The target was the DnaB-like helicase N-terminal domain-containing protein from an unclassified Novosphingobium.

Target sequence: MSEAPSSMLGNIEAEAALLGTLLMDNGAIEAAADRLTGPDFIEPLHGRIFEAITRESALGRSVSPITIKPHFTDDPAMQALGGTAYLMRLASDGHTLIA

Starting binder: MSDEEFVRELIRFIARRIPSLASFLDEVTVEPDPDDPDVVVVRLPDGTTFRVSRDMIEIARDMGSYRGKVVVLLIFLVREARRRLRRQ

Computed backbone of the complex, before any changes:
């Protein structure tokens, strides 16, 4: 109860920004995978997105909202956010940050 | 450029590109941790602090692009947020 709510909101935004950059710049995935795991994310959905990103990258596959989308077709937390379009929103913000 | 200036400039770069963070991050201070010479402390206007190790700052400096530097800083912010929640 004593954690600052505003810093928690800023932290979830940092999580989203990181995921968006990874979806747009696959060259950064290894650095993130070396330093983070899914449980490090405050938002559990973000942790699952990160694990899907690292798993696809480890298989040598291209990572994008399109290639990650199948992992979340039936994910209830993602459906609550408007479905897999959330991945496109993350990538759009990531593009703005690193363009 | 000192580590403190480097981190502040990188935070300002991020703030200009994420509107929801912009006004919050423009008033950030970065200063040495008086208790740990290997750490700098980022202080936000709401009193929130993040600790960034000088070793990780060096990793960010070695990145060949601002994109890489941004990624390293975002990794730190994610890790620090989780660590602070575990201190409840």
């Amino acid at each position: 109860m004593s954690e600052a709510p505003s810093s928690m909101l800023g932290n979830i935004e940092a999580e989203a920004a990181l995921l968006g950059t990874l979806l747009m710049d696959n060259g950064a995935i290894e650095a993130a995978a070396d330093r983070l795991t899914g449980p490090d994310f405050i938002e559990p959905l973000h942790g699952r997105i990160f694990e899907a990103i690292t798993r696809e990258s480890a298989l040598g596959r291209s990572v994008s909202p399109i290639t990650i989308k199948p992992h979340f077709t039936d994910d209830p937390a993602m459906q609550a956010l408007g479905g897999t379009a959330y991945l496109m929103r993350l990538a759009s913000d990531g593009h703005t940050l690193i363009a | 450029m000192s580590d403190e200036e480097f981190v502040r400039e990188l935070i300002r770069f991020i703030a200009r590109r994420i509107p929801s963070l912009a006004s919050f991050l423009d008033e950030v201070t970065v200063e040495p941790d008086p208790d740990d010479p290997d750490v700098v402390v980022v202080r936000l206007p709401d009193g929130t602090t993040f600790r960034v190790s000088r070793d990780m700052i060096e990793i960010a400096r070695d990145m060949g692009s601002y994109r890489g530097k941004v990624v390293v800083l975002l990794i730190f912010l994610v890790r620090e947020a989780r660590r602070r929640l575990r201190r409840q």

Every structure and binding outcome described here was predicted by computer rather than measured.

We began with L21I/L85K/Q88M. Binder Leu21, in helix 2, lay against target Glu13, Leu85 in helix 4 met target Ile42, and Gln88 grazed the target's N-terminus. The predicted effect was neutral, so the starting design remained the parent sequence. Ile21 met target Pro5 and Met8 instead, and Lys85 still reached Ile42, suggesting some latitude at these positions.

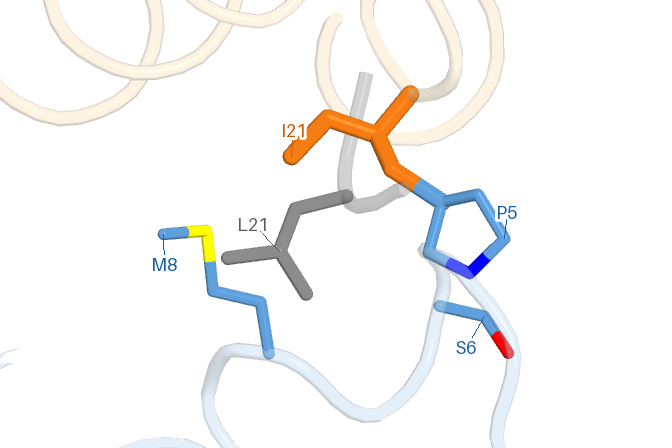
L21I near target Pro5 and Met8, with old side chains gray, new ones orange and target residues blue. The close-ups each come from a single predicted structure, whose polar contacts are dashed; some don't hold up in repeat predictions, and the text doesn't count them.

Next came D46G/F50L/V71A. The binder's loop residue Asp46 hydrogen-bonded to target Ser6, Phe50 in strand 3 brushed Asn11, and Val71 in helix 4 rested on Ala28. This was predicted to be damaging. No reliable pose emerged, though a lost hydrogen bond or reduced packing could have contributed.

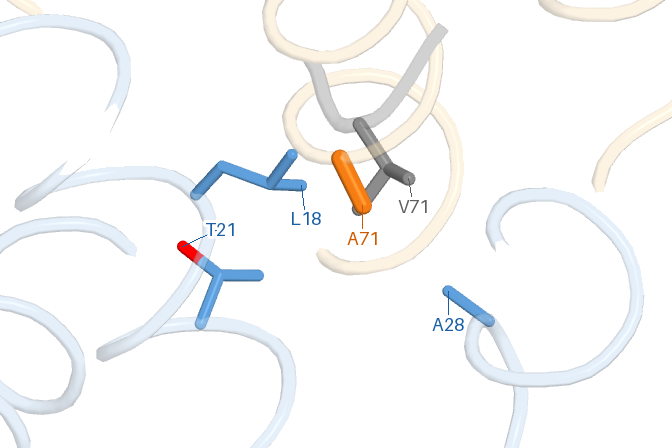
V71A with target Leu18, Thr21 and Ala28.

Y66F/R82A/R84L altered helix 4, where Arg82 bonded to the backbone of target Pro39 and touched Asp40, while Tyr66 and Arg84 made little or no contact. The variant was predicted to be tolerated, without gain, and was not kept. Ala82 retained only the Asp40 contact, so the hydrogen bond appeared dispensable here.

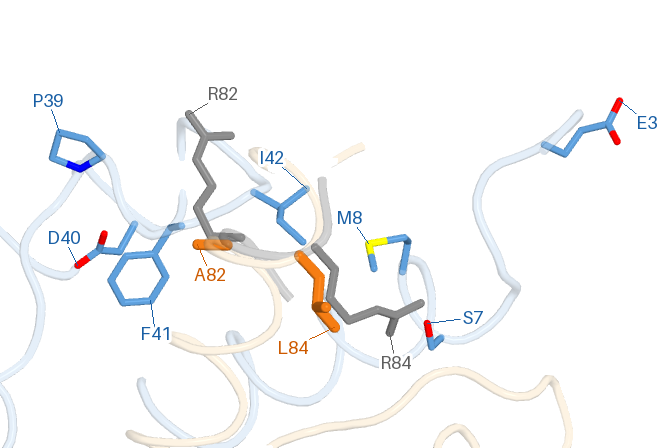
R82A/R84L near target Ser7, Pro39 and Asp40.

In D46Q/R67F/L74Y, binder Asp46 had bonded to target Ser6. In helix 4, Arg67 had formed a salt bridge with target Asp25 and touched Ile98, while Leu74 sat on Ala17 and Leu18. The predicted effect was strongly negative, with no dependable pose. Tyrosine may have been too bulky for leucine's place, although it was not tested alone.

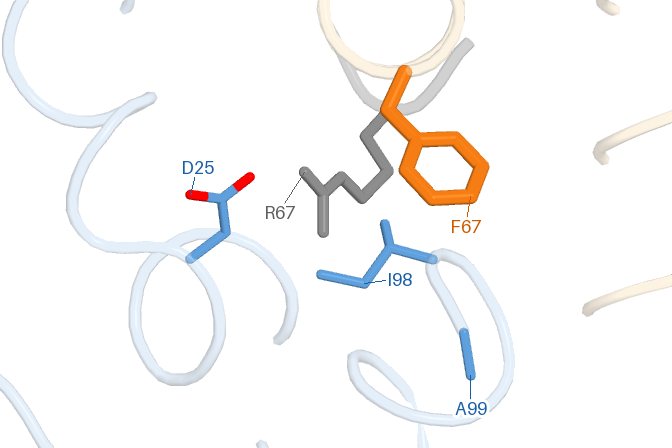
R67F, overlaid on the earlier pose, with target Asp25 and Ile98.

I18V/R67K/L77A shortened the binder's loop residue Ile18, on target Leu97, along with Arg67, at Asp25, and Leu77 of helix 4, on Ala14. The prediction was negative, and the binder could not be placed confidently. Lysine preserved the charge, but the shorter side chains perhaps covered less surface.

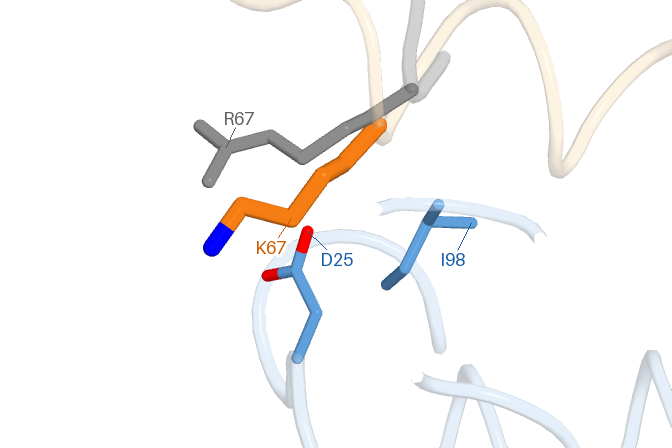
R67K with target Asp25 and Ile98.

With R17N/V71W/L85G, the affected contacts were those of Arg17, in helix 1, with target Leu97, Val71 with Ala28, and Leu85 with Ile42. This was predicted to be damaging, and the pose was uncertain. Tryptophan might have crowded the interface, or glycine loosened the helix.

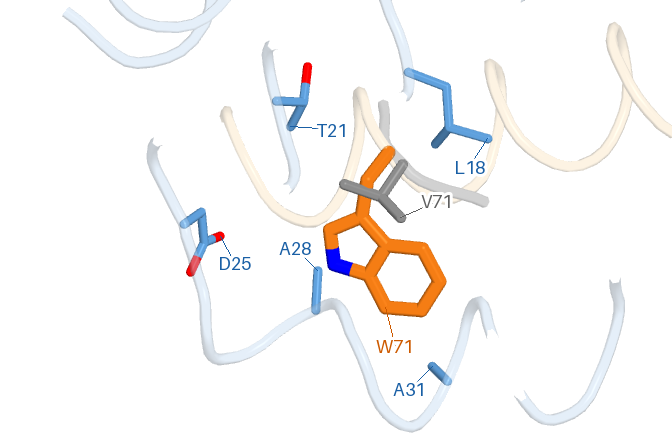
V71W among target Leu18, Thr21 and Ala28.

I18K/L74Q/Q88R replaced binder Ile18, on target Leu97, Leu74, on Ala17 and Leu18, and the marginal Gln88. A large negative effect was predicted. No convincing complex formed in the model, plausibly because polar groups now faced hydrophobic surfaces.

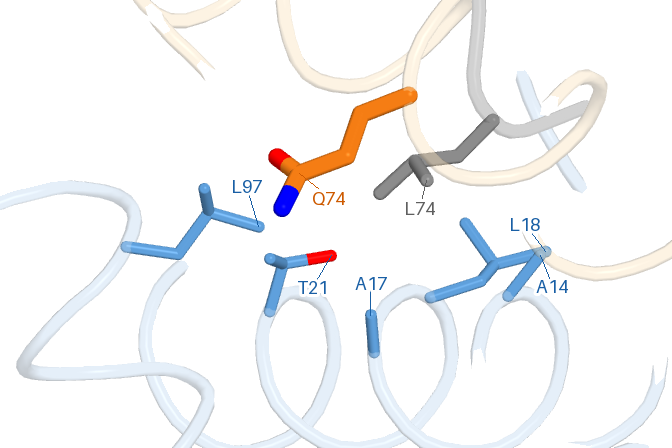
L74Q, overlaid on the earlier pose, with target Ala17 and Leu18.

Then came I18M/R67W/L85H, at binder positions touching target Leu97, Asp25 and Ile42, respectively. The variant was predicted to be severely damaging. Without a trustworthy pose the cause stayed open, though both large rings tried at position 67 had now accompanied large losses.

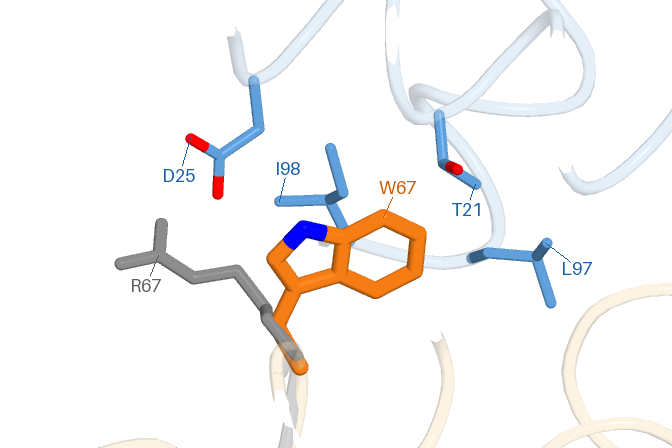
R67W near target Asp25 and Ile98.

F13Y/R17F/R84H changed two residues of helix 1, Phe13 grazing target Leu97 and Arg17 resting on it, plus the peripheral Arg84. The predicted effect was negative. Yet Tyr13 gained a hydrogen bond to the backbone of target Leu97, and Phe17 covered Thr96 and Leu97. Binder Thr48 left target Ser7, but the contacts did not really explain the decline.

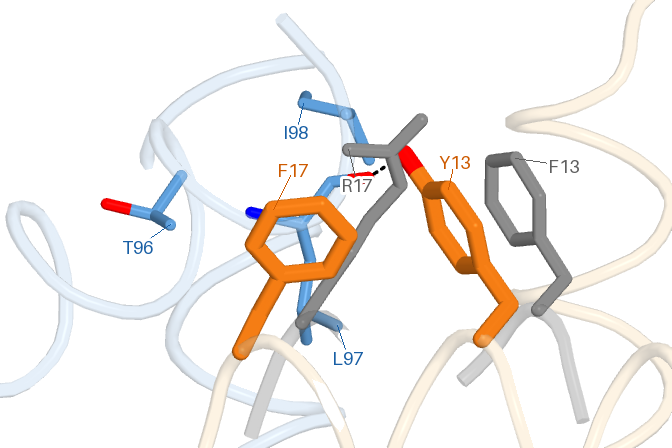
R17F/F13Y with target Thr96, Leu97 and Ile98.

V71P/L74M/L77V ran along the face of helix 4 that met target Ala28, Ala17, Leu18 and Ala14. It was predicted to be highly damaging and gave no credible pose. Proline lacks the backbone hydrogen that a helix needs, making it a likely contributor.

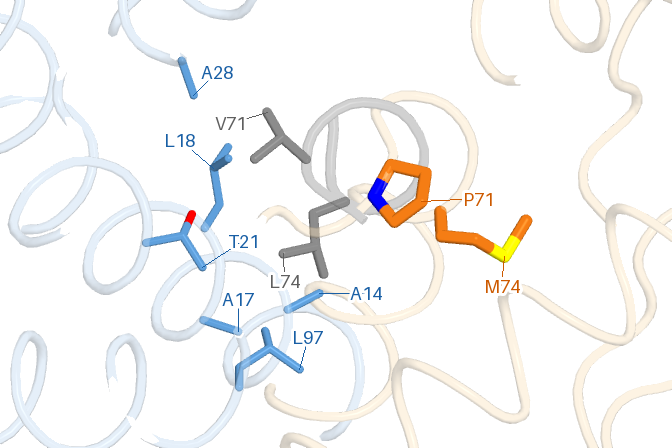
V71P/L74M, overlaid on the earlier pose, with target Ala17, Leu18 and Ala28.

In I59Q/L74Y/R82F, Ile59 of helix 3 had skimmed target Arg35, Leu74 had covered Ala17 and Leu18, and Arg82 had bonded to Pro39. The predicted effect was sharply negative, with the pose unresolved. Every variant replacing Leu74 had fared very poorly, suggesting a demanding fit there.

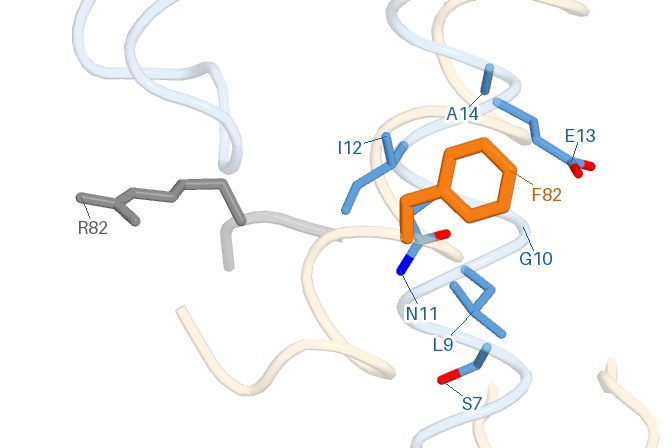
R82F, overlaid on the earlier pose, with target residues including Asn11 and Ala14.

We turned to M56D/I59L/F76L. Met56 and Ile59, in helix 3, only brushed target Arg35, and Phe76 in helix 4 had no lasting contact. This was predicted to be advantageous and became the parent sequence. Leu59 now packed against target Arg35, while binder Leu21 gained target Ala14 and binder Phe24 gained Ser7. Asp56 may have complemented the arginine's charge, but their contact stayed faint and no substitution could be credited alone.

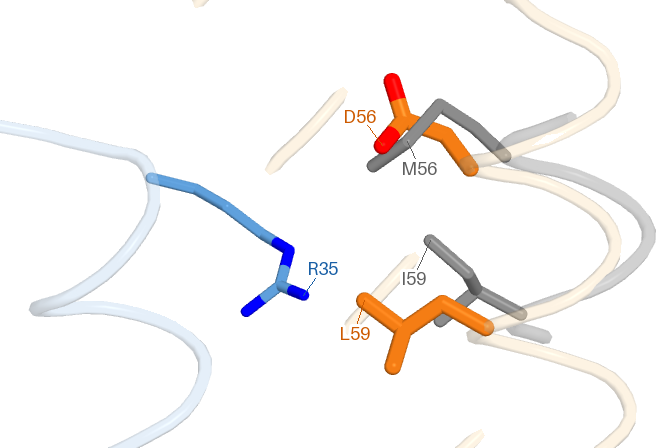
I59L/M56D beside target Arg35.

F13M/L59F/R67N followed, where binder Phe13 grazed target Leu97, Leu59 met Arg35, and Arg67 now packed only on Ile98. Its predicted effect was negative. Phe59 and Asn67 kept those partners, and Asn67 added a hydrogen bond to target Asp25. However, Met13 made no steady contact and helix 2 lost several, which may have outweighed that bond.

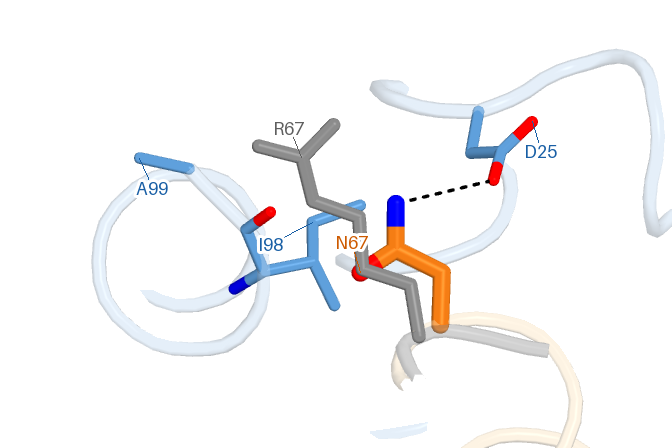
R67N with target Asp25 and Ile98.

L21F/F24Y/L74Q involved Leu21 and Phe24 in helix 2, which covered parts of the target from Ser7 to Ala14, and Leu74, on Ala17 and Leu18. It was predicted to be very damaging. Both new rings met target Leu9 instead, and Gln74 hydrogen-bonded to Thr21 and the Ala17 backbone. Burying a polar amide probably cost more than those bonds repaid, though the altered helix 2 packing could also have mattered.

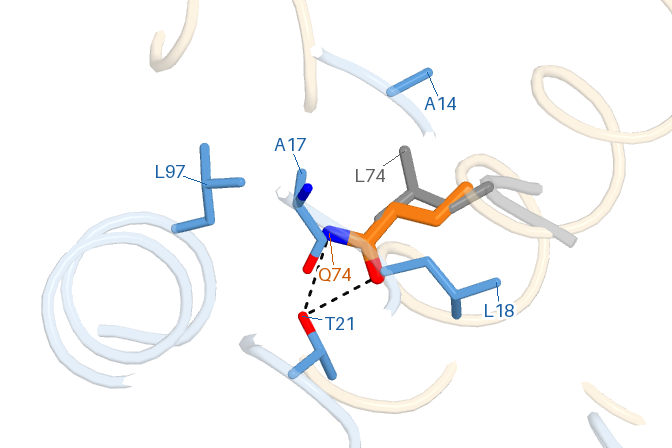
L74Q with target Ala17, Leu18 and Thr21.

In D62S/R67E/R79K, Asp62 of helix 3 had no steady partner, while in helix 4 Arg67 touched target Ile98 and Arg79 touched Leu36. The predicted effect was positive, and this became the parent sequence. Lys79 kept Leu36 and added a hydrogen bond to the backbone of target Arg35. Glu67 packed against target Asp25 and Ile98 despite sharing the aspartate's charge. Its fit may have offset the repulsion, or the other substitutions may have supplied the gain.

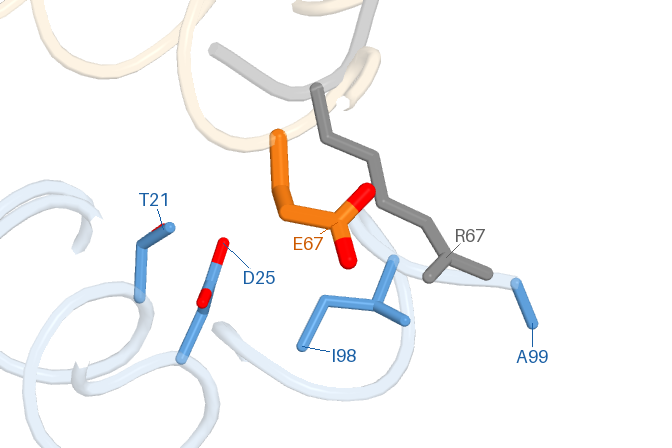
R67E with target Thr21, Asp25 and Ile98.

Next was S20G/F50L/L85A. Ser20, in helix 2, hydrogen-bonded to target Glu13, Phe50 had no lasting contact, and Leu85 met Met8 and Ile42. The variant was predicted to be advantageous and was adopted as the parent sequence. Gly20 gave up the bond, Ala85 kept Ile42, and the pose shifted. Binder Ile18 moved from target Leu97 to Glu13, Glu67 gained Thr21, and Val78 gained Ala14. Smaller side chains perhaps let helix 4 settle more closely.

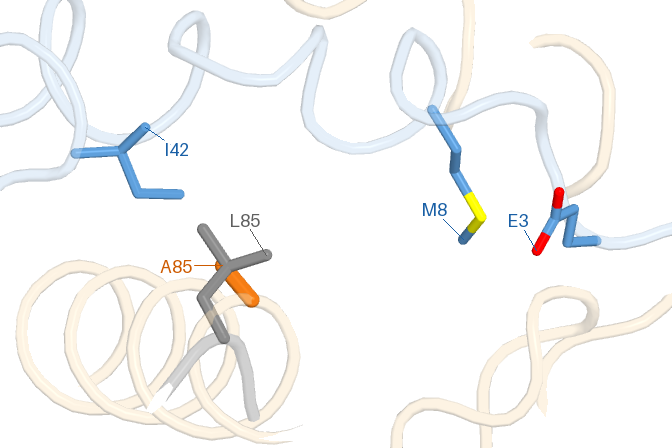
L85A with target Met8 and Ile42.

R16H/L44K/M63L lay at the binder's margins: Arg16 in helix 1 had no steady partner, Leu44 in strand 2 skimmed target Leu9, and the loop residue Met63 skimmed Ala31. A negative effect was predicted. None of the replacements held a contact, and the pose shifted, separating binder Ile18 from target Glu13 and Glu67 from Thr21. Lysine may have disturbed the binder's own packing.

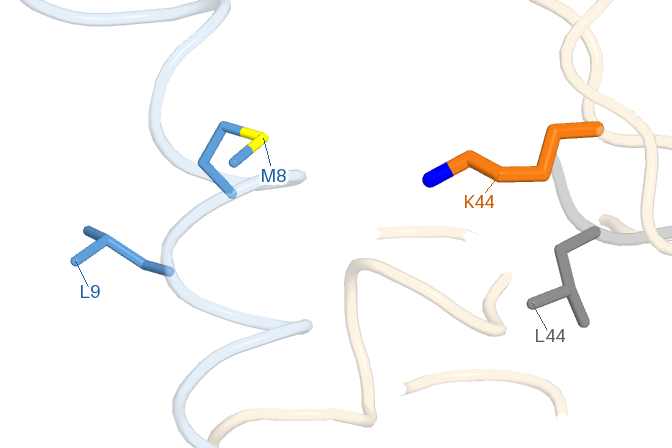
L44K near target Met8 and Leu9.

R17A/F24A/L77G removed bulk. Binder Arg17 bonded to the backbones of target Thr96 and Ala99 and packed on Thr96 and Leu97, Phe24 touched Ala4, and Leu77 grazed Leu9 and Ala14. This was predicted to be severely damaging. Ala17 retained only Leu97, and Ala24 lost its contact. The missing hydrogen bonds probably mattered, as might a glycine within helix 4.

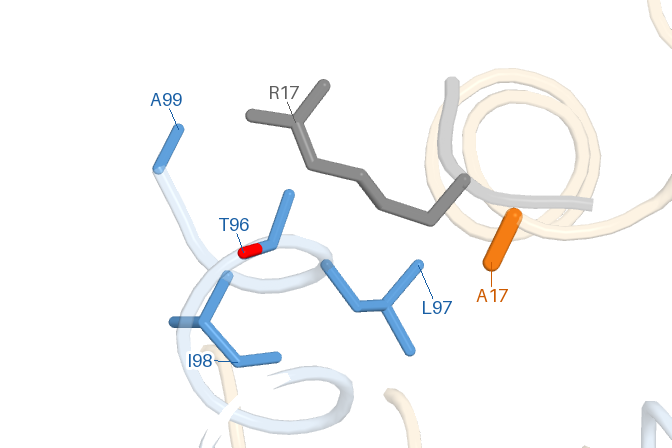
R17A with target Thr96, Leu97 and Ala99.

E67R/L76F/V78I restored two original residues of helix 4 and enlarged another. Glu67 had met target Thr21, Asp25 and Ile98, Leu76 had no steady partner, and Val78 had met Ala14, Glu15 and Phe41. The predicted effect was strongly negative. Arg67 regained its salt bridge to target Asp25 but left Thr21, and Ile78 traded Phe41 for Leu18 and Leu36. Binder Ser65 also lost its bond to target Asp25, and Val71 lost Leu22. The larger side chains may have unseated the helix, a cost the salt bridge apparently could not cover.

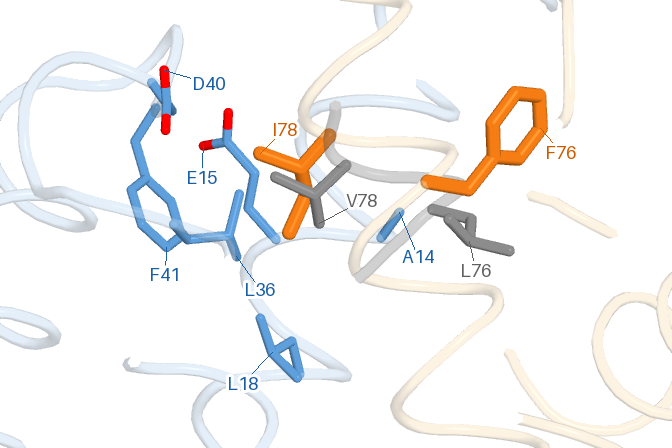
V78I/L76F near target Ala14, Glu15, Leu36 and Phe41.

The best design was therefore the one reached with S20G/F50L/L85A, which also carried M56D/I59L/F76L and D62S/R67E/R79K. It was predicted to be far better than the start, with a confidently modelled interface.

Final binder: MSDEEFVRELIRFIARRIPGLASFLDEVTVEPDPDDPDVVVVRLPDGTTLRVSRDDIELARSMGSYEGKVVVLLILLVKEARRRARRQ

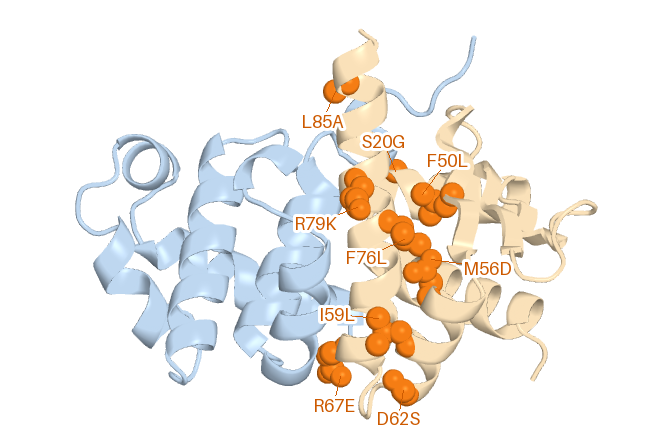
The final complex, with the target pale blue, the binder pale orange and the changed side chains as orange spheres.

So what did this target want? The predictions favored a snug aliphatic face on binder helix 4: Val71 against target Leu18, Thr21, Leu22 and Ala28; Leu74 against Ala17 and Leu18; the never-varied Ile75 against Ala32, Arg35 and Leu36; and Val78 against Ala14, Glu15 and Phe41. Around that face, they favored long basic side chains reaching the target's backbone, with Arg17 at Thr96 and Ala99, and Lys79 at Arg35. Arg82 did likewise at Pro39 but seemed more replaceable. Near target Asp25, the best design used Ser65 as a hydrogen-bond partner and Glu67 for packing, while small residues sufficed at binder positions 20 and 85.

The predictions argued against replacing Leu74, resizing Val71 or Val78, putting large rings at position 67, or introducing proline or glycine into helix 4. Because substitutions always came in groups, these preferences remained inferences, but an added hydrogen bond or salt bridge repeatedly failed to rescue a variant whose packing had changed.